Biochemist: What surface does this nanobody cover on its target, a bacterial protein containing an N-terminal domain like that of the restriction system protein Mrr?

The target sequence is: MTRYDLPDILYKAIKDMGGQTNIIDVCKYVWEKYKTDLQHSGDLFYSWQYDIRWAATELRKSGRMKAAEISPRGIWEIV

The starting nanobody, numbered sequentially rather than by an antibody scheme, is: QVQLQESGGGLVQPGGSLRLSCAASGTTSSIDSLGWYRQAPGKERELVASILGGDFIVYAESVEGRFTISRDNVKNTLYLQMNSLKPEDTAMYYCRDIFGDSWGQGTQVTVSS

Computed backbone of the complex, before any changes:
Amino acid sequence: MTRYDLPDILYKAIKDMGGQTNIIDVCKYVWEKYKTDLQHSGDLFYSWQYDIRWAATELRKSGRMKAAEISPRGIWEIV
Amino acid sequence: QVQLQESGGGLVQPGGSLRLSCAASGTTSSIDSLGWYRQAPGKERELVASILGGDFIVYAESVEGRFTISRDNVKNTLYLQMNSLKPEDTAMYYCRDIFGDSWGQGTQVTVSS
């Protein structure tokens, strides 16, 4: 598991939570589903909570996630 | 504008205990993503423990069961209780605002056999 897996995981996390959520609930979802992979990922274990923000930026660039200025403060929404 | 100040490091024997503190200042809003990281000489910095939203806690496998992360929202202070310390725990320990990507100056922990 690498950081490049995170954009698709994030999209699925938001979708599973009804199309909108916050970053803390995303981190909980990712930990619950991928704990073992993260614990054995080396560098990604250090960075994954921060790298979730990068993944959101990637989804926004590809048009899969709403721009930060459109969504309510602290809320992440898929298109 | 978050400023983080670690304290509580020192020299301790194997099997001993230390409690690290991290005082957060420079903002009136709550910080929702705090963590302890460490860097041993010649190694990369690694996550030790994190607490998100006040109740979502993650530990590195190497410290689980020995270390306890907690926070005091009134004092805006993060703690790391370190028990059963081993020489391998020797490192500079850093407090981090994870989502804000701000780091403290670090506090040295040395476990000498």
């Amino acid at each position: 598991m690498t950081r490049y897996d995170l954009p698709d995981i994030l999209y699925k996390a938001i979708k599973d939570m009804g199309g909108q959520t916050n970053i803390i609930d995303v981190c909980k979802y990712v930990w619950e589903k991928y704990k073992t992979d993260l614990q054995h990922s080396g560098d990604l274990f250090y960075s994954w909570q921060y790298d979730i923000r990068w993944a959101a930026t990637e989804l926004r660039k590809s048009g899969r996630m709403k721009a930060a200025e459109i969504s309510p403060r602290g809320i992440w929404e898929i298109v | 504008q978050v400023q983080l100040q670690e304290s509580g490091g020192g020299l301790v024997q194997p099997g001993g205990s230390l409690r690290l503190s991290c005082a957060a200042s420079g903002t009136t809003s709550s910080i929702d993503s705090l963590g302890w990281y460490r860097q041993a000489p010649g190694k990369e910095r690694e996550l030790v423990a994190s607490i998100l939203g006040g109740d979502f806690i993650v530990y590195a496998e190497s410290v689980e069961g020995r270390f306890t992360i907690s926070r005091d929202n009134v004092k805006n202070t993060l703690y790391l209780q370190m028990n059963s310390l081993k020489p391998e725990d020797t490192a500079m320990y850093y407090c981090r605002d994870i989502f804000g990507d701000s780091w403290g100056q670090g506090t040295q922990v040395t476990v000498s056999s």

Structural biologist: It covers a helical surface mixing hydrophobic and polar side chains. Its CDR2 loop lies against target Cys27 and Trp31, CDR3 reaches target Ile23 and Arg53, and the framework covers target Phe45 and Tyr46. All structures and binding outcomes here are computed, not measured.

Biochemist: What is the binding consequence of Arg96→Phe in the nanobody?

Structural biologist: Greatly reduced binding is predicted. This CDR3 arginine only grazes target Tyr46 and Tyr50, which hardly explains why the candidate has no reliable placement. The starting design stays.

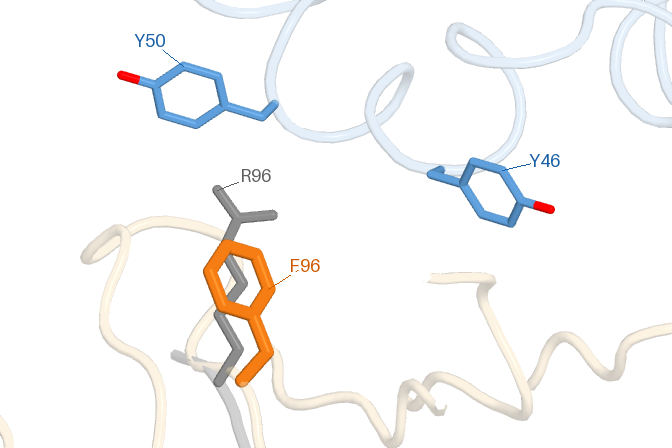
Arg96→Phe beside target Tyr46 and Tyr50, with the old side chain gray, the new one orange and target residues blue. Throughout, dashed lines are the polar contacts of just the one model drawn; only those that persist from model to model count as bonds in the text.

Biochemist: Does Phe99→Trp leave affinity intact?

Structural biologist: Predicted affinity actually increases. In CDR3, phenylalanine rests on target Ile23 and Cys27, its backbone hydrogen-bonding to Arg53. The larger tryptophan meets target Ile23, Ile24 and Arg53 and hydrogen-bonds to the Gln49 backbone, so its ring NH may help. Elsewhere, binder Tyr59, Glu61 and Glu64 gain polar links to target Gln39, His40 and Lys35, respectively. This becomes the best design so far.

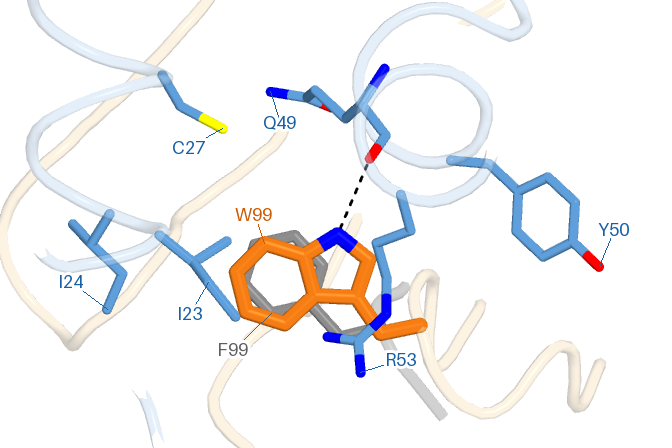
Phe99→Trp among target Ile23, Ile24, Gln49 and Arg53.

Biochemist: What is your best estimate for Ser33→Met, Leu52→Ile and Gly54→Asp together?

Structural biologist: They weaken binding, by this estimate. In CDR1, methionine brushes the target where serine has no steady contact. In CDR2, isoleucine adds target Ile24, while position 54 stays unengaged. However, binder Trp99 trades target Ile24 for Trp76, and binder Tyr59 and Glu64 lose their new links, which may outweigh the gains.

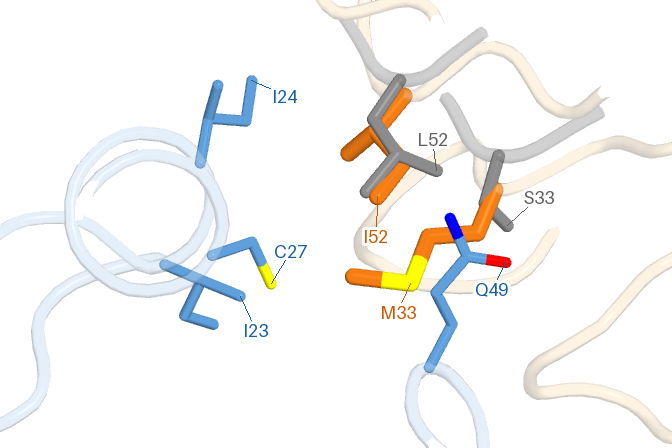
Leu52→Ile and Ser33→Met near target Ile23, Ile24, Cys27 and Gln49.

Biochemist: Could Ser33→Met, Leu52→Ile and Trp99→Leu weaken the interaction?

Structural biologist: Unlikely; they are predicted to strengthen it. Methionine, unlike serine, settles against target Cys27 and Gln49, and isoleucine exchanges target Gln49 for Ile24. Leucine keeps target Ile23 and Arg53, swapping the Gln49 hydrogen bond for one from its own backbone to Arg53. Binder Asp32 also gains target Ile24. These aliphatic side chains may fit better together, though none earns individual credit. All three enter the best design so far.

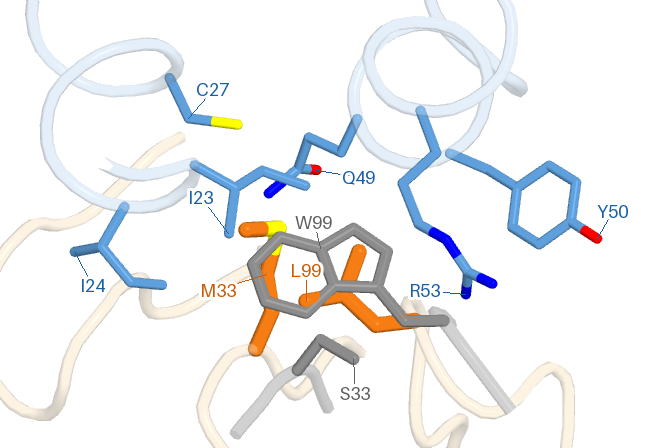
Trp99→Leu and Ser33→Met near target Ile23, Cys27, Gln49 and Arg53.

Biochemist: Are Asp32→Leu, Val58→Trp and Ile98→Ser likely to make the binder stickier?

Structural biologist: No, it is expected to be far less sticky, and no dependable complex emerges. Beforehand, aspartate contacts target Ile24, valine target Trp31 and Phe45, and isoleucine target Gln49. Tryptophan may crowd its site while serine removes packing surface.

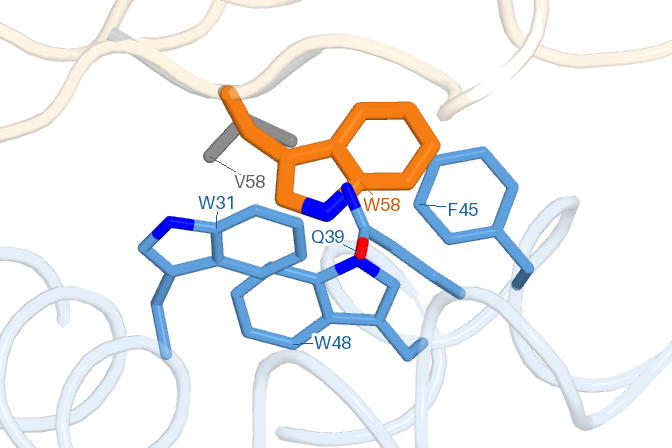
Val58→Trp laid onto the earlier pose, near target Trp31 and Phe45.

Biochemist: Does Met33→Thr weaken or strengthen the association?

Structural biologist: It weakens it greatly in the prediction, leaving the binder's position uncertain. Short, branched threonine probably cannot match methionine's reach to target Cys27 and Gln49.

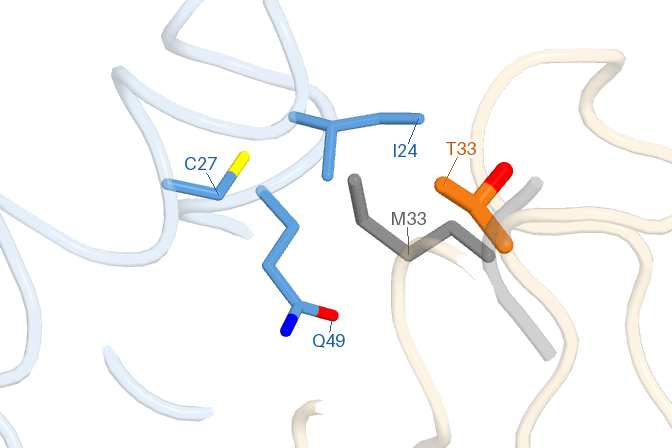
Met33→Thr beside target Ile24, Cys27 and Gln49.

Biochemist: Summarise the effect of Met33→Val, Ile52→Leu and Phe56→Glu.

Structural biologist: Sharply reduced predicted binding, without a convincing arrangement. The original methionine and isoleucine share target Cys27, while phenylalanine lies against target Lys28, Trp31 and Glu32. Glutamate would replace that ring with a charge near an acidic target residue, one plausible cause among several.

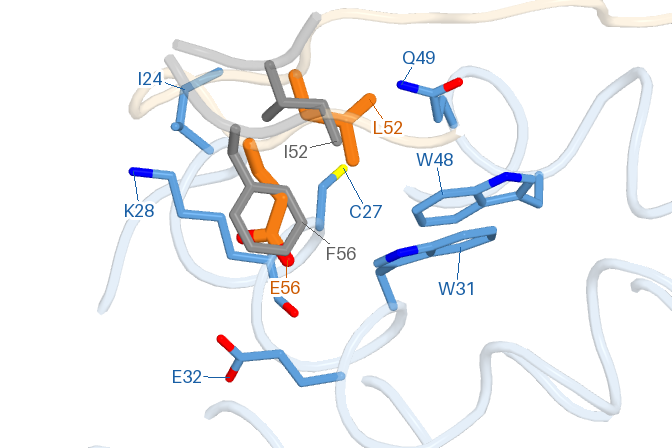
Ile52→Leu and Phe56→Glu laid onto the earlier pose, near target Cys27, Lys28, Trp31 and Glu32.

Biochemist: Is affinity intact with Phe56→Trp?

Structural biologist: No, predicted affinity drops steeply, and the new contacts cannot be trusted. The site formed by target Lys28, Trp31 and Glu32 may suit phenylalanine's size and shape rather than aromatic rings generally.

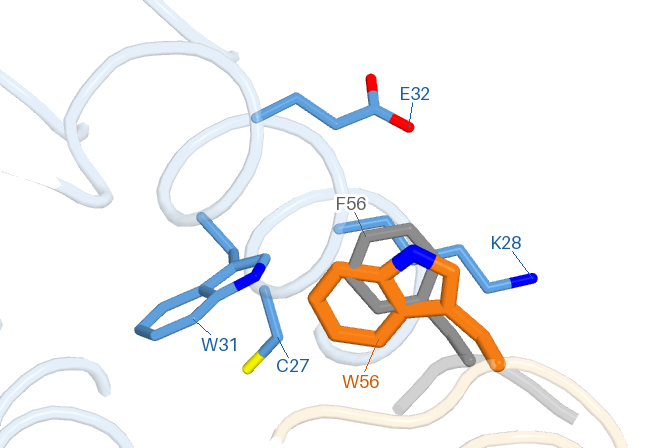
Phe56→Trp beside target Lys28, Trp31 and Glu32.

Biochemist: Would you estimate that Asp32→Ser strengthens, weakens or preserves binding?

Structural biologist: It weakens it greatly, by this estimate, with no settled binding mode. Aspartate leans on target Ile24, but that contact alone does not explain so large a loss.

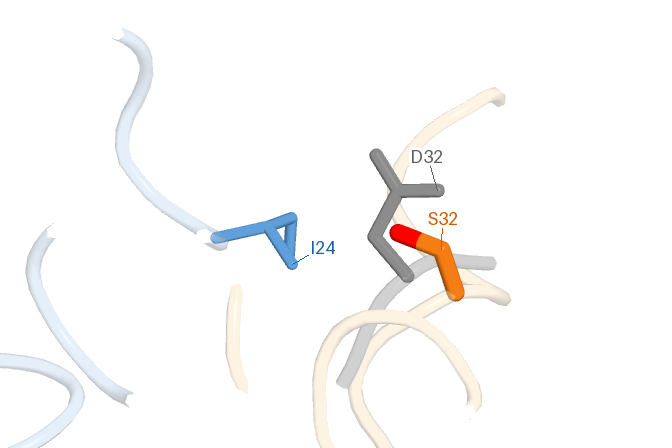
Asp32→Ser laid onto the earlier pose, near target Ile24.

Biochemist: Could Asp32→Met, Met33→Tyr and Tyr59→Val weaken the interaction?

Structural biologist: Yes, severe weakening is predicted, and the candidate cannot be placed reliably. The CDR1 replacements may disturb packing on target Ile24, Cys27 and Gln49. Binder Tyr59 bonds to target Gln39 through its backbone, so valine would affect that bond only indirectly.

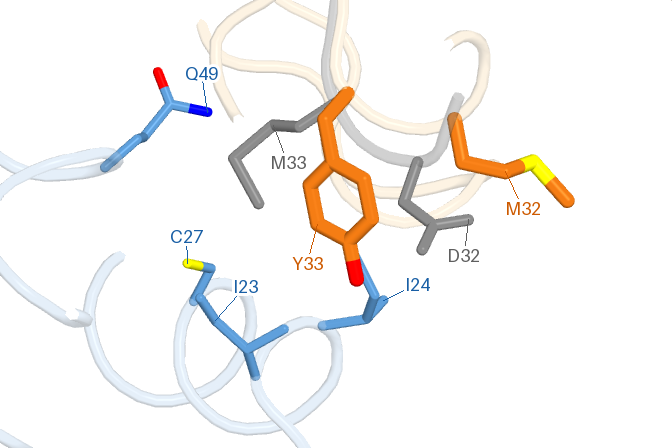
Met33→Tyr and Asp32→Met laid onto the earlier pose, near target Ile24, Cys27 and Gln49.

Biochemist: Is Ile52→Met likely to make it stickier?

Structural biologist: No, less sticky, as modelled. Methionine keeps target Ile24 and Cys27 and adds Gln49, but binder Phe56 trades target Glu32 for Cys27, and binder Glu64 loses a hydrogen bond to target Gln39. The more rigid isoleucine may seat the loop better.

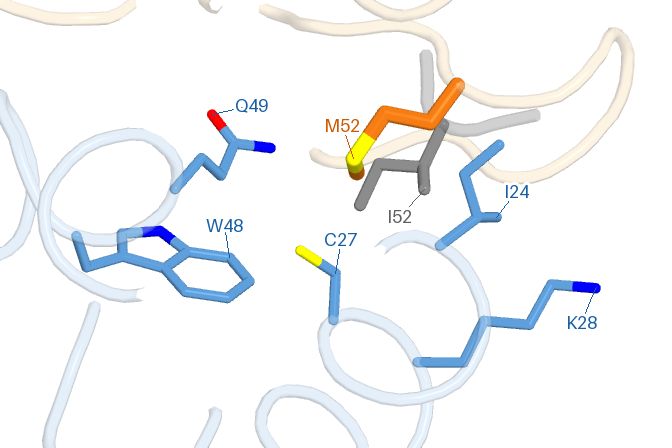
Ile52→Met among target Ile24, Cys27 and Gln49.

Biochemist: Do Met33→Thr, Ile98→Val and Leu99→Phe weaken or strengthen the association?

Structural biologist: They weaken the computed association greatly. Threonine loses methionine's steady contacts, and valine only skims target Gln49, where isoleucine packs. Phenylalanine adds target Cys27 and Gln49 but lacks the backbone bond to Arg53. The bigger ring apparently cannot compensate for the shortened side chains.

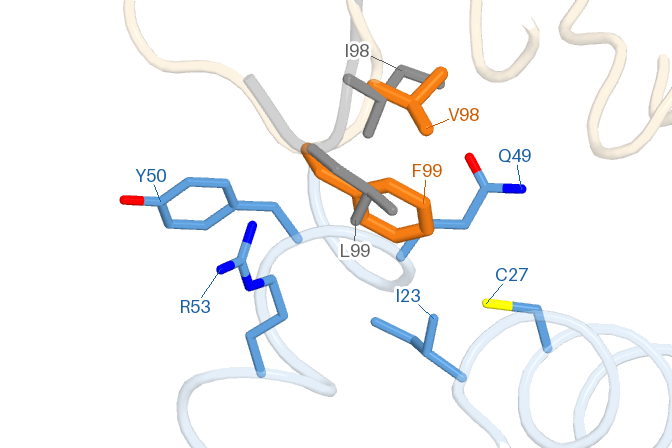
Leu99→Phe and Ile98→Val near target Ile23, Cys27, Gln49 and Arg53.

Biochemist: What is the consequence of Ser50→Tyr, Asp55→Tyr and Tyr59→Phe?

Structural biologist: Much reduced predicted binding, with no trustworthy geometry. Binder Ser50 hydrogen-bonds to target Gln49, where a bulky ring may not fit. Binder Asp55 only brushes target Lys28, and binder Tyr59 bonds through its backbone, but neither replacement can be cleared of blame.

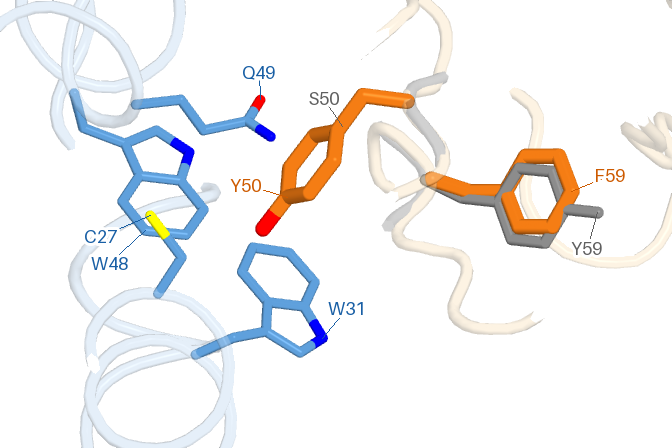
Ser50→Tyr and Tyr59→Phe laid onto the earlier pose, near target Trp31, Trp48 and Gln49.

Biochemist: Does Val58→Phe leave affinity intact?

Structural biologist: No, predicted affinity falls sharply, and no clear docking results. Valine nestles against target Trp31 and Phe45. Limited room there would fit both this result and the earlier candidate with tryptophan at this position.

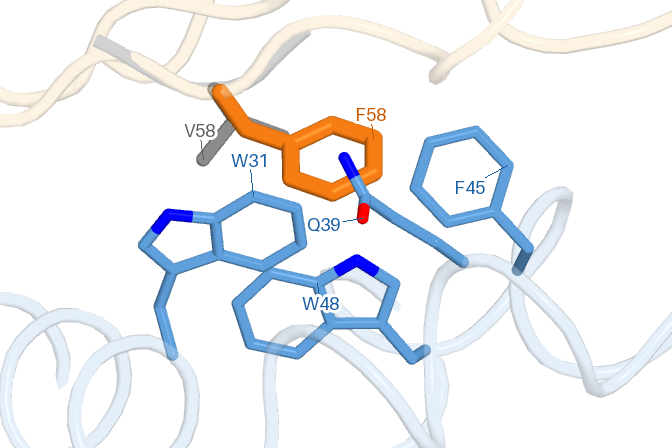
Val58→Phe laid onto the earlier pose, near target Trp31 and Phe45.

Biochemist: What is your estimate for Ile57→Ala?

Structural biologist: It strengthens binding greatly, by this estimate. Either residue merely grazes target Trp31, so direct contacts do not explain it. Binder Ile52 gains target Lys28, suggesting that a smaller side chain lets CDR2 settle differently. Alanine joins the best design so far.

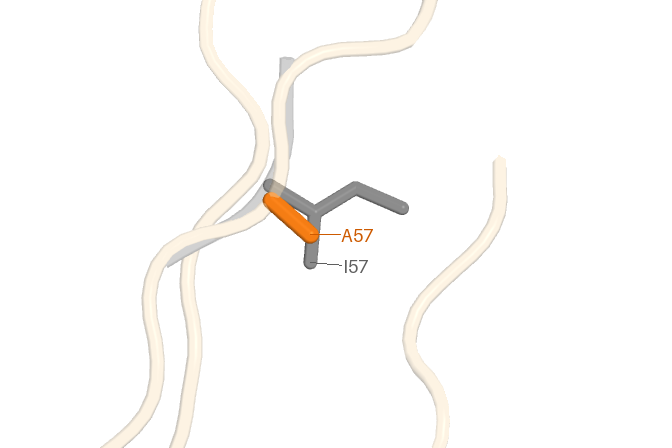
Ile57→Ala, with no target residue close enough to be drawn.

Biochemist: Could Phe56→Tyr, Ala57→Gly and Tyr59→Val weaken the interaction?

Structural biologist: Yes, a large loss is expected, with the complex poorly defined. Tyrosine adds a hydroxyl where phenylalanine meets target Lys28, Trp31 and Glu32, and glycine may loosen CDR2, but the three effects cannot be separated.

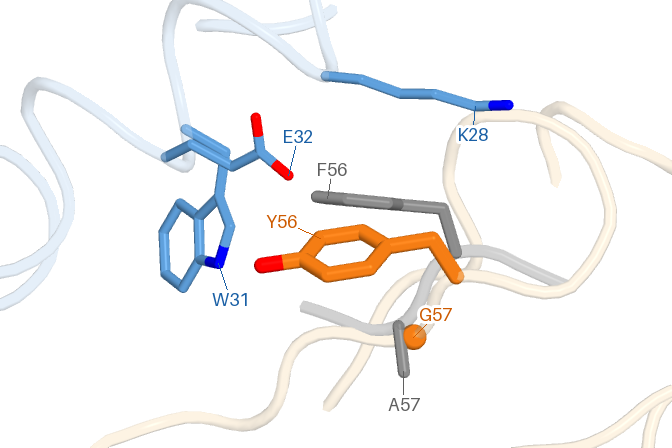
Phe56→Tyr and Ala57→Gly laid onto the earlier pose, near target Lys28, Trp31 and Glu32.

Biochemist: Is Ile52→Thr likely to make the binder stickier?

Structural biologist: No, far less sticky in the prediction, with no credible placement. Isoleucine now touches target Ile24, Cys27, Lys28, Trp48 and Gln49. Threonine keeps the branching but is smaller and polar, probably a poor match for this largely hydrophobic site.

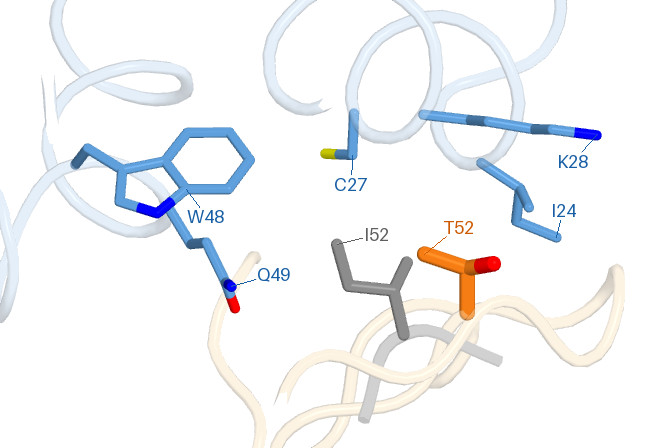
Ile52→Thr among target Ile24, Cys27, Lys28, Trp48 and Gln49.

Biochemist: Do Gly53→Ala, Tyr59→Gln and Leu99→Val weaken or strengthen the association?

Structural biologist: They greatly weaken the modelled association, leaving its geometry unresolved. Glycine, lightly touching target Ile24, may permit a turn that alanine resists, and valine may fall short of leucine's contacts with target Ile23 and Arg53. Glutamine could contribute too.

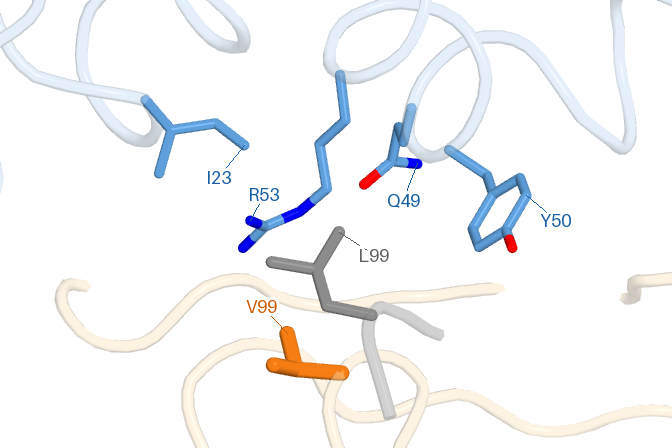
Leu99→Val beside target Ile23, Gln49, Tyr50 and Arg53.

Biochemist: Summarise the effect of Asp32→Glu, Ile98→Val and Leu99→Phe.

Structural biologist: Greatly reduced predicted binding. Glutamate retains target Ile24, but valine loosens contact with target Gln49, and phenylalanine keeps target Ile23 and Arg53 without the backbone bond. Binder Ile52 and Val58 also lose target Lys28 and Phe45, respectively, suggesting that the disturbance spreads.

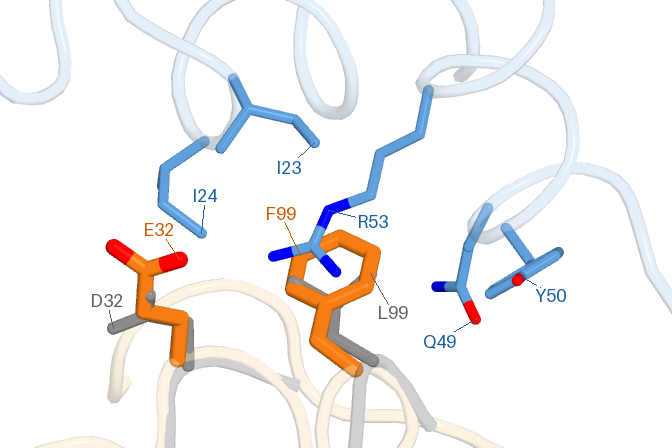
Leu99→Phe and Asp32→Glu near target Ile23, Ile24 and Arg53.

Biochemist: Which design is best overall?

Structural biologist: The one carrying Ser33→Met, Leu52→Ile, Ile57→Ala and Phe99→Leu, which is predicted to bind far better than the start, with a confidently modelled interface.

Its sequence is: QVQLQESGGGLVQPGGSLRLSCAASGTTSSIDMLGWYRQAPGKERELVASIIGGDFAVYAESVEGRFTISRDNVKNTLYLQMNSLKPEDTAMYYCRDILGDSWGQGTQVTVSS

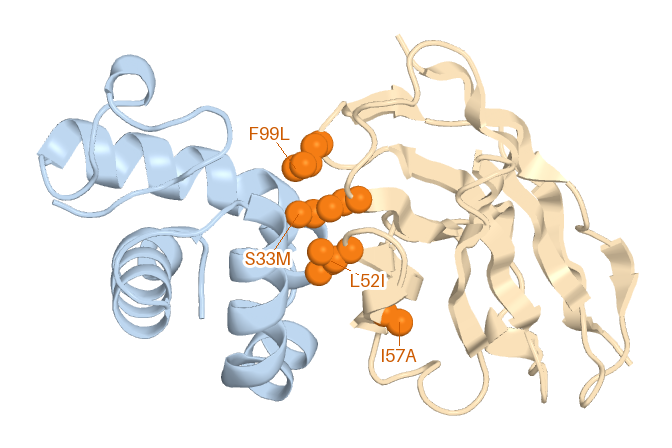
The final complex, with the target pale blue, the binder pale orange and side chains that differ from the start as orange spheres.

Biochemist: What does this target want from a binder?

Structural biologist: The predictions favor aliphatic packing around target Ile23, Ile24 and Cys27, supplied by the binder's long Met33, branched Ile52 and Leu99, whose backbone also bonds to target Arg53. Around target Trp31, they favor binder Phe56, a small Ala57 and a compact Val58. They also support keeping binder Asp32 and, less certainly, Ser50 and Ile98 against target Gln49. The framework adds packing on target Phe45 and Tyr46 and polar links to Lys35, Gln39 and His40.

On the binder, they argue against shortening 32 or 33, threonine or methionine at 52, a larger ring at 56, aromatic bulk at 58 and phenylalanine at 96. Matching each site's shape appears to matter more than adding hydrophobic bulk.